# A helical minibinder for UPF0235 protein SPV1_00607

The starting design is a 93-residue minibinder that rests its first and fourth helices against its target, the UPF0235 protein SPV1_00607 from Zetaproteobacteria.

Target sequence: MSIDDALIEGKDGLYVNIHAQPGARKPALRGMHGDALKIAVAEAAQDGKANEAIVRFIADALNLSRADVDVASGHTSRRKRLFLHGDGSELRARLLLWMDG

Starting design: SAEERKRAVEEILRLLLREFLRQVKKKEKKFRKALRKFLKAVEKGKSYAELIKLVKKARKAGAKSDNKWVKENLKLIHKLLKKEKARYDAALQ

Co-folded model of the target and the binder:
Amino acid sequence: MSIDDALIEGKDGLYVNIHAQPGARKPALRGMHGDALKIAVAEAAQDGKANEAIVRFIADALNLSRADVDVASGHTSRRKRLFLHGDGSELRARLLLWMDG
Amino acid sequence: SAEERKRAVEEILRLLLREFLRQVKKKEKKFRKALRKFLKAVEKGKSYAELIKLVKKARKAGAKSDNKWVKENLKLIHKLLKKEKARYDAALQ
Repeated sequence: MSIDDALIEGKDGLYVNIHAQPGARKPALRGMHGDALKIAVAEAAQDGKANEAIVRFIADALNLSRADVDVASGHTSRRKRLFLHGDGSELRARLLLWMDG
Repeated sequence: SAEERKRAVEEILRLLLREFLRQVKKKEKKFRKALRKFLKAVEKGKSYAELIKLVKKARKAGAKSDNKWVKENLKLIHKLLKKEKARYDAALQ
């Protein structure tokens, strides 16, 4: 599965499908899970702390502020969707490099 | 095709290098100069071998930069270029 399968263009930003994998010691990018980025976290997927950890991890990895990363859906689900504010093509380039690196 | 893939890589690099130049402070003149040279080579369609030389020079010029994100991403770009060169060379045989 290509990373593009996890990305949906939005107005003034980019949606990113996430599969939250609980039980990790620290946040990590674990490749793809279907059409979603697999993100390992310590917290359970239904926990608000898991959402905060994922948002922080993605923002740091892409050099975005926390305010630029929203949880668009899936607040209590392993399958979540984030919205990244910014230029979609540029955000896609950051994600491609991060995933392929 | 190998050429289409190279153009896709060039598009990614162009977008990222322009963002790096926006984020690296103006006072880091040597780092910015190396990044501009790298960007120009991408825009001119230079070979993977030349791009690898230029990312190495940019990494050296930015070794003491305050911008950790740019430094880390130049390391990732270096790895990407090595992998893409190998793929490109294999496709030509």

On binder helix 1, Ile12, Leu15 and Leu16 lie along the target's C-terminal helix, between Ser89 and Leu97. Binder Glu19 sits by target Glu90 and Arg94, and binder Gln23 hydrogen-bonds to Asn63 in a target loop. From helix 4, Trp69 settles against target Leu62, Asn63 and Arg94. Binder Asn73, Leu76 and Ile77 gather around target Leu97, while binder Lys83 and Glu84 lie near target Asp100.

Every structure described here, and every gain, loss or lack of change in binding, is a computational estimate rather than a measurement. Each variant makes one replacement in the binder and is compared with the incumbent, the best design up to that point.

## Side chains along helices 1 and 4

Does Ile12Trp hurt binding?

Prediction: Yes, it hurts, and the starting design remains the incumbent. Ile12, on helix 1, makes a nonpolar contact with target Leu96. With tryptophan there, the binder cannot be placed reliably on the target, so the new contacts are unknown. A plausible inference is that the broad indole ring is too large for a space that suits isoleucine.

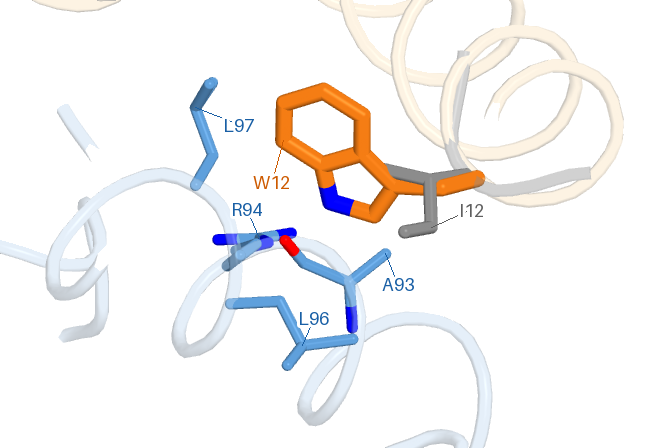
Ile12Trp is laid onto the earlier design's pose, with the old side chain in gray, the new one in orange, and target Ala93, Arg94, Leu96 and Leu97 in blue. These views use one predicted model apiece and draw its polar contacts as dashes; a bond that most other predictions lack is treated as absent in the text.

Suppose Leu76Lys is introduced. What happens to binding?

Prediction: Binding increases greatly, and this variant becomes the incumbent. Leu76, on helix 4, touches target Leu97 and Gly101, and lysine touches the same residues, so the contacts alone do not explain the gain. Lysine's methylene groups can stand in for a nonpolar side chain, and its positive tip may suit the end of the target helix, where Asp100 and the chain terminus lie.

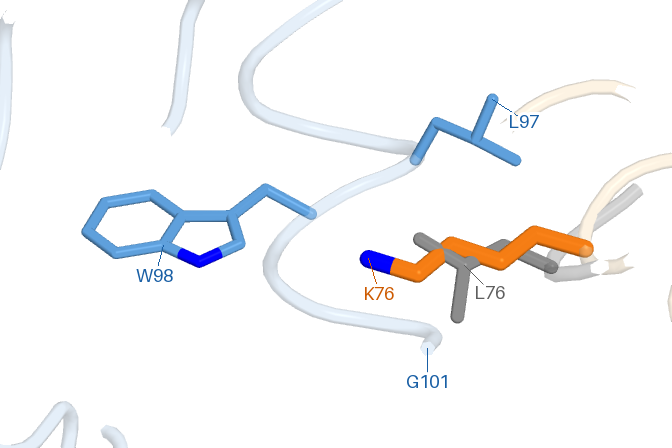
Leu76Lys is shown with target Leu97, Trp98 and Gly101.

Is Trp69Tyr a help, a hindrance, or neither for binding the target?

Prediction: A hindrance, so Trp69 stays. This helix 4 tryptophan hydrogen-bonds to the backbone of target Ala61 and lies against Leu62, Asn63 and Arg94. Tyrosine keeps only the Asn63 contact, which suggests that the smaller ring covers the site poorly in this design. Elsewhere, binder Arg22 gains a salt bridge to target Glu90 and binder Glu19 stops packing against that residue, but the net result is still a loss.

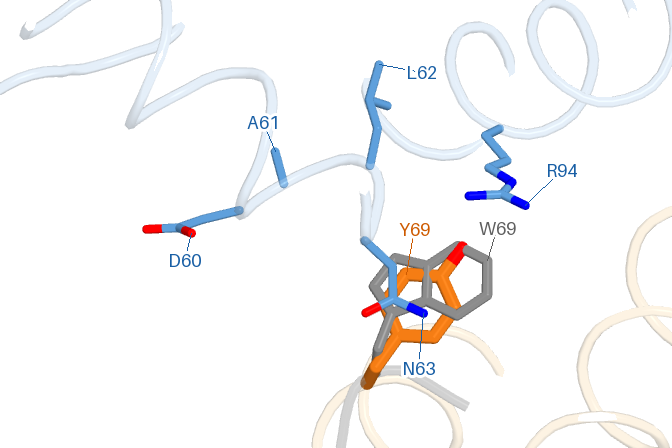
Trp69Tyr appears beside target Asp60, Ala61, Leu62, Asn63 and Arg94.

If Leu16His is made, is the result a stronger or a weaker binder?

Prediction: Much weaker, and the incumbent stands. Leu16 sits in the middle of helix 1's binding face, against target Ala93, Arg94 and Leu97. The histidine variant yields no trustworthy bound arrangement. A flat, polar ring is probably a poor substitute for a branched hydrocarbon on this largely nonpolar patch.

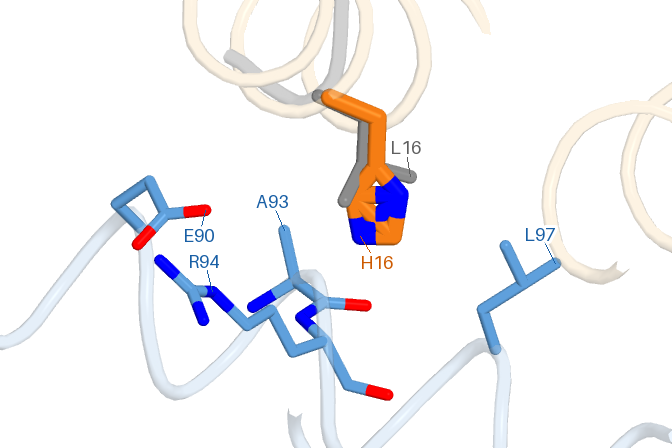
Leu16His is superimposed on the earlier design's pose, near target Glu90, Ala93, Arg94 and Leu97.

## Around target Asp100, Asn63 and Glu90

How should the Lys83Arg variant rank against the incumbent in binding the target?

Prediction: Above it, so Arg83 is carried forward along with Lys76. Both lysine and arginine at this helix 4 position form a salt bridge with target Asp100. Arginine's flat guanidinium group can meet a carboxylate with favorable hydrogen-bond geometry, which may account for the improvement, although the contacts themselves show no difference.

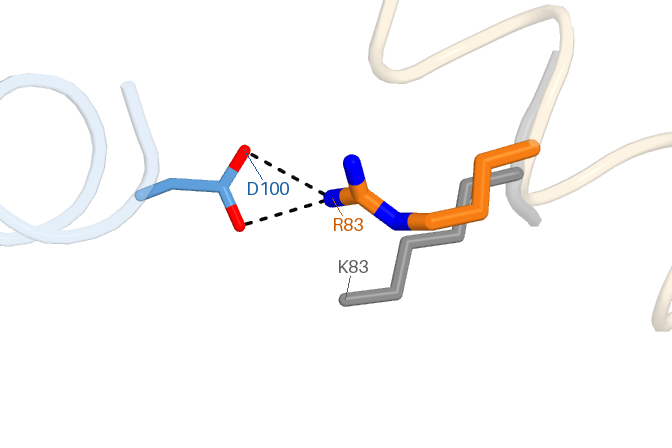
Lys83Arg is shown with target Asp100.

Does Gln23Arg harm binding?

Prediction: Yes, severely, and Gln23 is retained. The glutamine reaches from helix 1 to hydrogen-bond with target Asn63. With arginine, the binder's position on the target becomes uncertain. The longer side chain may fail to reproduce that bond, and it may also bring an unwelcome positive charge toward target Arg94.

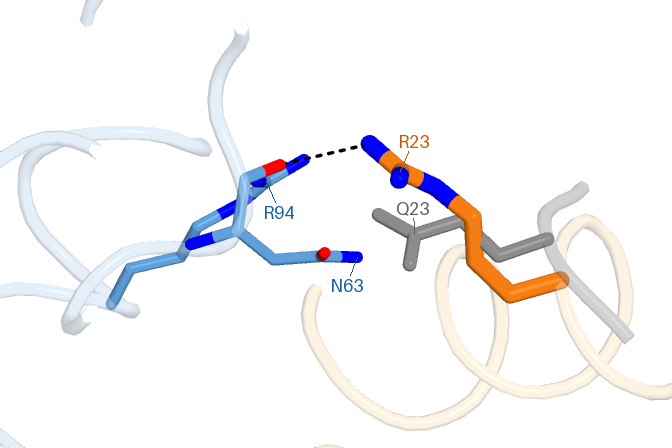
Gln23Arg appears with target Asn63 and Arg94.

What happens to binding when Trp69Leu is introduced?

Prediction: Binding falls sharply, and the replacement is dropped. No dependable model of the complex emerges for this variant. Leucine has no side-chain donor to replace tryptophan's hydrogen bond to the target Ala61 backbone, and it offers less surface to Leu62, Asn63 and Arg94. Nonpolar character alone therefore seems insufficient at position 69.

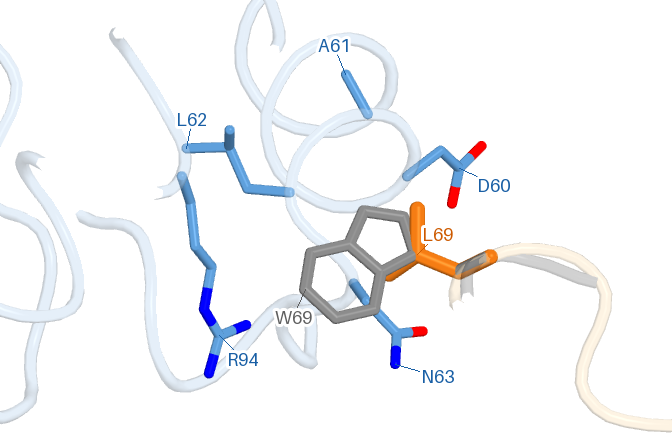
Trp69Leu is laid onto the earlier design's pose, beside target Asp60, Ala61, Leu62, Asn63 and Arg94.

What is the verdict on Glu19Tyr: a help, a hindrance, or neither?

Prediction: A large help, and Tyr19 joins Lys76 and Arg83 in the incumbent. Glu19, on helix 1, has mixed surroundings: it touches target Arg94 and forms a salt bridge with it, but also presses against the like-charged Glu90. Tyrosine still lies against Arg94, now hydrogen-bonds to it, and makes hydrogen bonds to the side chain and backbone of target Asn63.

Binder Arg22 also gains a salt bridge with target Glu90. The benefit plausibly comes from relieving charge repulsion while tying helix 1 more closely to the target loop, though this variant cannot separate those effects. A residue that makes a salt bridge can still be worth replacing.

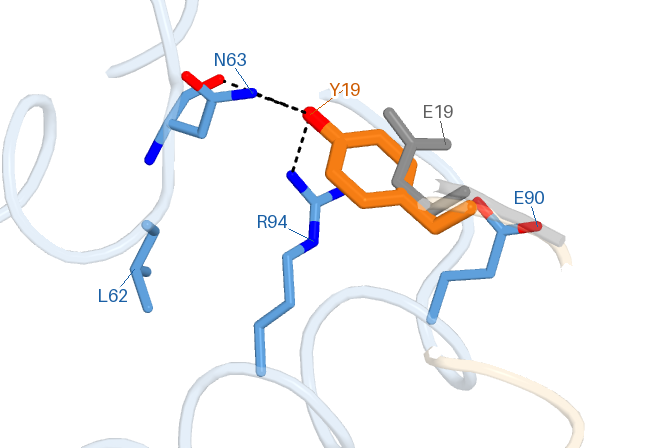
Glu19Tyr is shown among target Leu62, Asn63, Glu90 and Arg94.

Would Arg22Met give a stronger or a weaker binder?

Prediction: Neither; binding is comparable, and Arg22 stays. Methionine gives up the salt bridge from helix 1 to target Glu90 and finds no lasting contact of its own, while binder Tyr19 comes to touch Glu90. Either that contact compensates, or the bridge contributes little, as is common for ion pairs exposed to water.

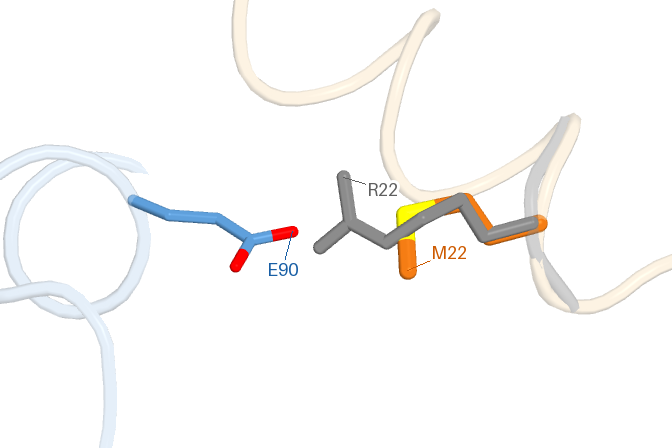
Arg22Met appears beside target Glu90.

## Along the target's C-terminal helix

Where does the Leu80Phe variant rank against the incumbent?

Prediction: About level, so Leu80 is kept. Leucine and phenylalanine both rest against target Asp100 from helix 4. In the variant, binder Arg83 adds a hydrogen bond to the backbone of Asp100, without an appreciable gain in modelled binding. The position appears to have room for a ring but no particular need for one.

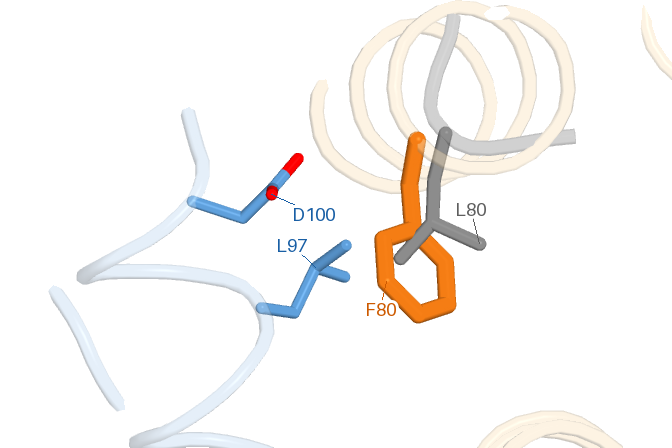
Leu80Phe is shown with target Leu97 and Asp100.

Does Leu16Ala hurt binding?

Prediction: Yes, binding weakens, and the incumbent is unchanged. Where leucine spans target Ala93, Arg94 and Leu97, alanine only grazes Leu97. The effect also reaches helix 4: binder Asn73 and Lys76 lose their contacts with Leu97, although Ile12 on helix 1 gains one. Leu16 thus seems both to fill its own space and to help seat its neighbors around target Leu97.

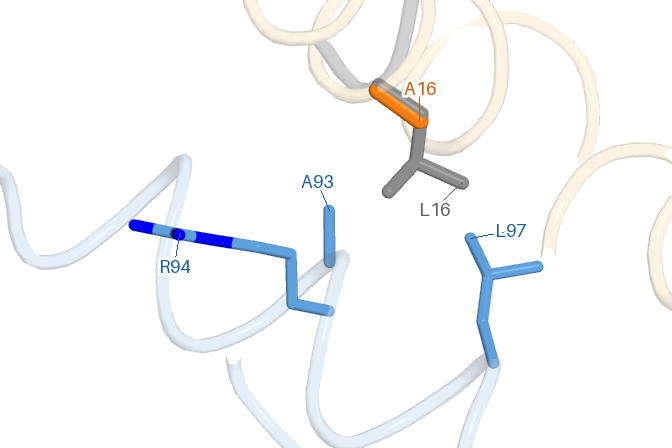
Leu16Ala appears with target Ala93, Arg94 and Leu97.

Suppose Arg22Gln is introduced. How does binding respond?

Prediction: It stays about where it is, and the replacement is not adopted. Glutamine merely brushes target Glu90, where arginine forms a salt bridge. Together with the methionine result, this suggests that the incumbent does not depend on a positive charge at position 22.

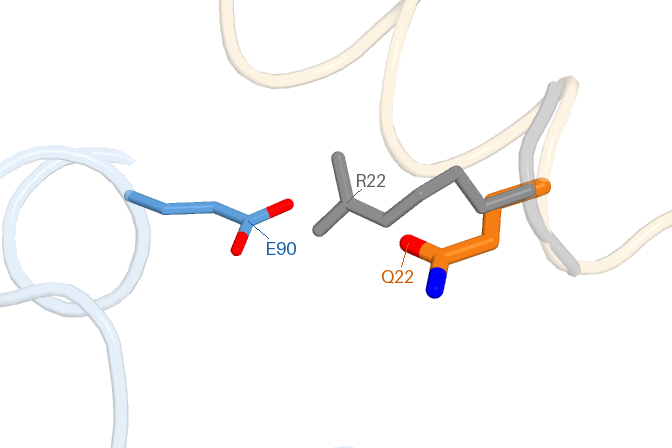
Arg22Gln is shown beside target Glu90.

Does Leu16Asp count as a help, a hindrance, or neither?

Prediction: A major hindrance, so Leu16 remains. The variant has no convincing placement on the target from which to read contacts. Aspartate is shorter than leucine and charged. Burying it against target Ala93 and Leu97 would presumably strip water from its carboxylate, at a cost that the nearby target Arg94 does not repay.

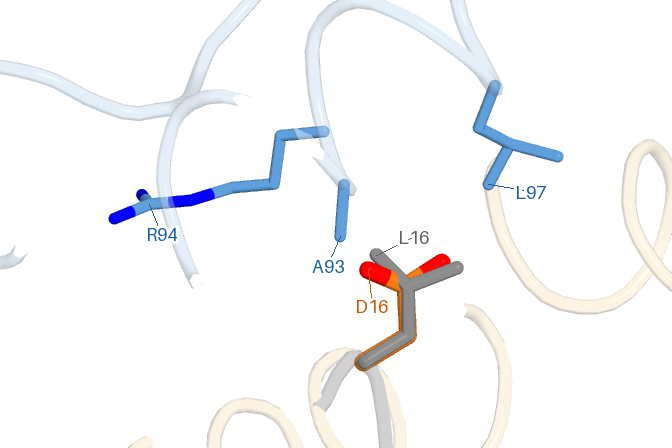
Leu16Asp is overlaid on the earlier design's pose, with target Ala93, Arg94 and Leu97.

If Lys76Arg is made, is the binder stronger or weaker?

Prediction: Neither; it is much as before, and Lys76 stays. In the incumbent, lysine leans on target Leu97. Arginine keeps that contact, reaches target Gly101 and hydrogen-bonds to its backbone, yet these additions bring no clear advantage. Both residues offer a long nonpolar stem with a positive tip, which may be what matters here and what the original leucine lacks.

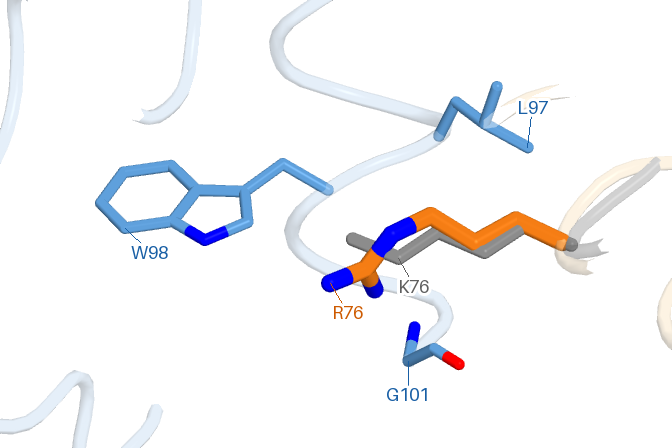
Lys76Arg appears with target Leu97, Trp98 and Gly101.

How should the Leu16Trp variant be ranked against the incumbent?

Prediction: Far below it, and the replacement is discarded. Tryptophan keeps leucine's contacts with target Ala93 and Leu97, trades Arg94 for Leu96, and adds a hydrogen bond to the Ala93 backbone. Meanwhile, binder Leu15 parts from target Ser89, and binder Ile77 from target Leu97. The bulky ring probably wedges the surrounding surfaces apart, which would outweigh its new hydrogen bond.

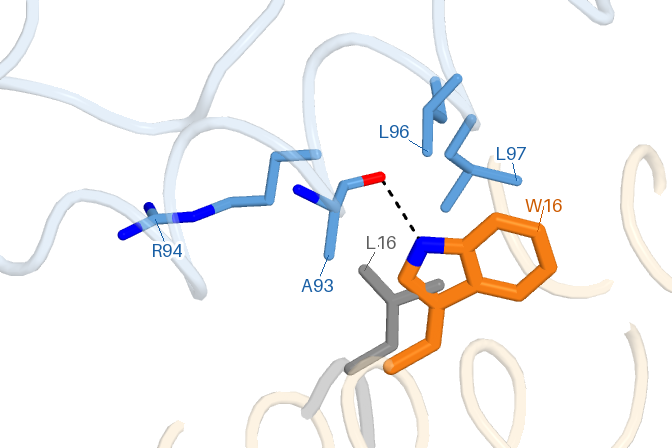
Leu16Trp is shown against target Ala93, Arg94, Leu96 and Leu97.

## The flanks at target Leu62 and Ser89

With Tyr19 and Arg83 now in place, does Trp69Tyr hurt binding?

Prediction: No, binding is essentially unchanged, and the incumbent keeps Trp69. Tyrosine again lacks the hydrogen bond to the target Ala61 backbone, but this time it stays against Leu62 and Arg94 as well as Asn63. That fuller packing may explain why the earlier penalty disappears. Binder Tyr19, which also engages Asn63 and Arg94, is a likelier influence than Arg83, although no variant separates the two. The same replacement can fare differently once the rest of the binder changes.

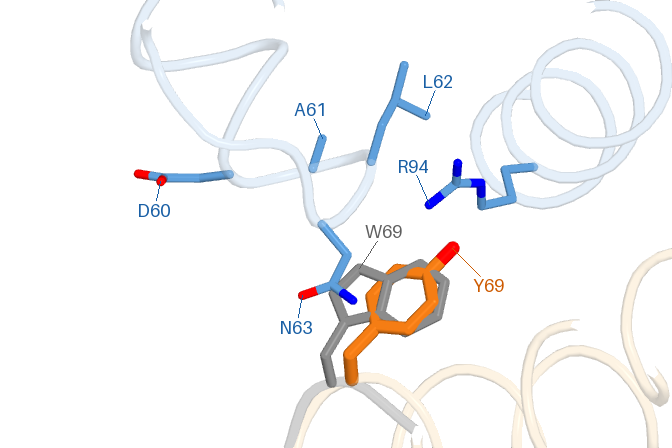
Trp69Tyr is shown among target Asp60, Ala61, Leu62, Asn63 and Arg94.

What happens to binding if Leu15Val is introduced?

Prediction: Binding holds roughly steady, and Leu15 is retained. From helix 1, leucine touches target Ser89 and Ala93, whereas valine touches Glu90 and Ala93. The smaller nonpolar side chain appears to cover this flank adequately, with Ala93 as the shared partner.

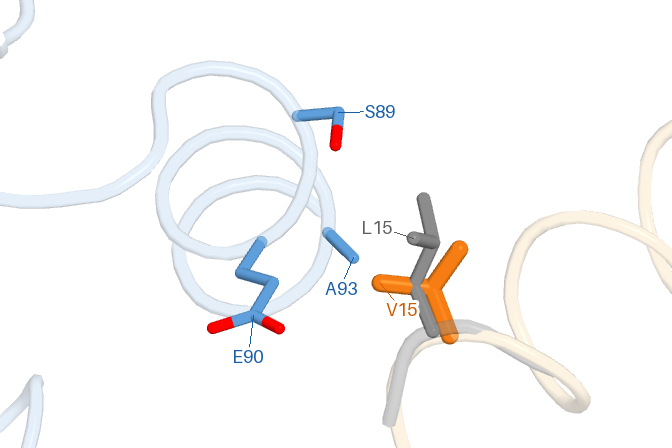
Leu15Val appears beside target Ser89, Glu90 and Ala93.

## The interface as a whole

The best design carries Glu19Tyr, Leu76Lys and Lys83Arg. It is predicted to bind far better than the starting design, and its interface is modelled with confidence.

Final design: SAEERKRAVEEILRLLLRYFLRQVKKKEKKFRKALRKFLKAVEKGKSYAELIKLVKKARKAGAKSDNKWVKENLKKIHKLLKREKARYDAALQ

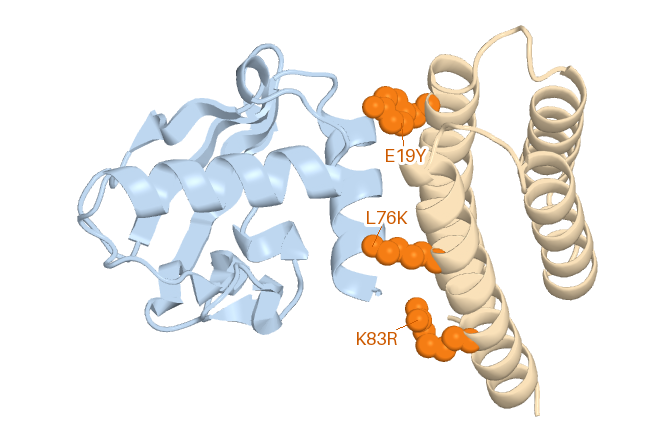
The whole final complex is shown with the target in pale blue, the binder in pale orange, and the side chains that differ from the start as orange spheres.

Against the target's C-terminal helix, the predictions favor medium-sized, branched nonpolar side chains. Binder Leu16, facing target Ala93, Arg94 and Leu97, is especially demanding: alanine lowers predicted binding, and histidine, aspartate and tryptophan lower it greatly. Isoleucine is likewise preferred to tryptophan at binder position 12. Binder Asn73 and Ile77 also touch target Leu97, but remain untested.

Around target Asn63 and Arg94, the predictions favor uncharged side chains that can hydrogen-bond: tyrosine at binder position 19, glutamine at 23 and tryptophan at 69. Tyrosine matches that tryptophan only in the design carrying Tyr19 and Arg83. Toward the target's terminus, they favor long, positive side chains, with lysine or arginine at binder position 76 and arginine at 83, opposite target Asp100. Binder positions 15, 22 and 80 tolerate the replacements tried without benefiting from them.

The choices to avoid, according to the predictions, are a glutamate at binder position 19 beside target Glu90, arginine at 23, leucine at 69, a bulky ring at 12, and a side chain at 16 that is much smaller, much larger or more polar than leucine.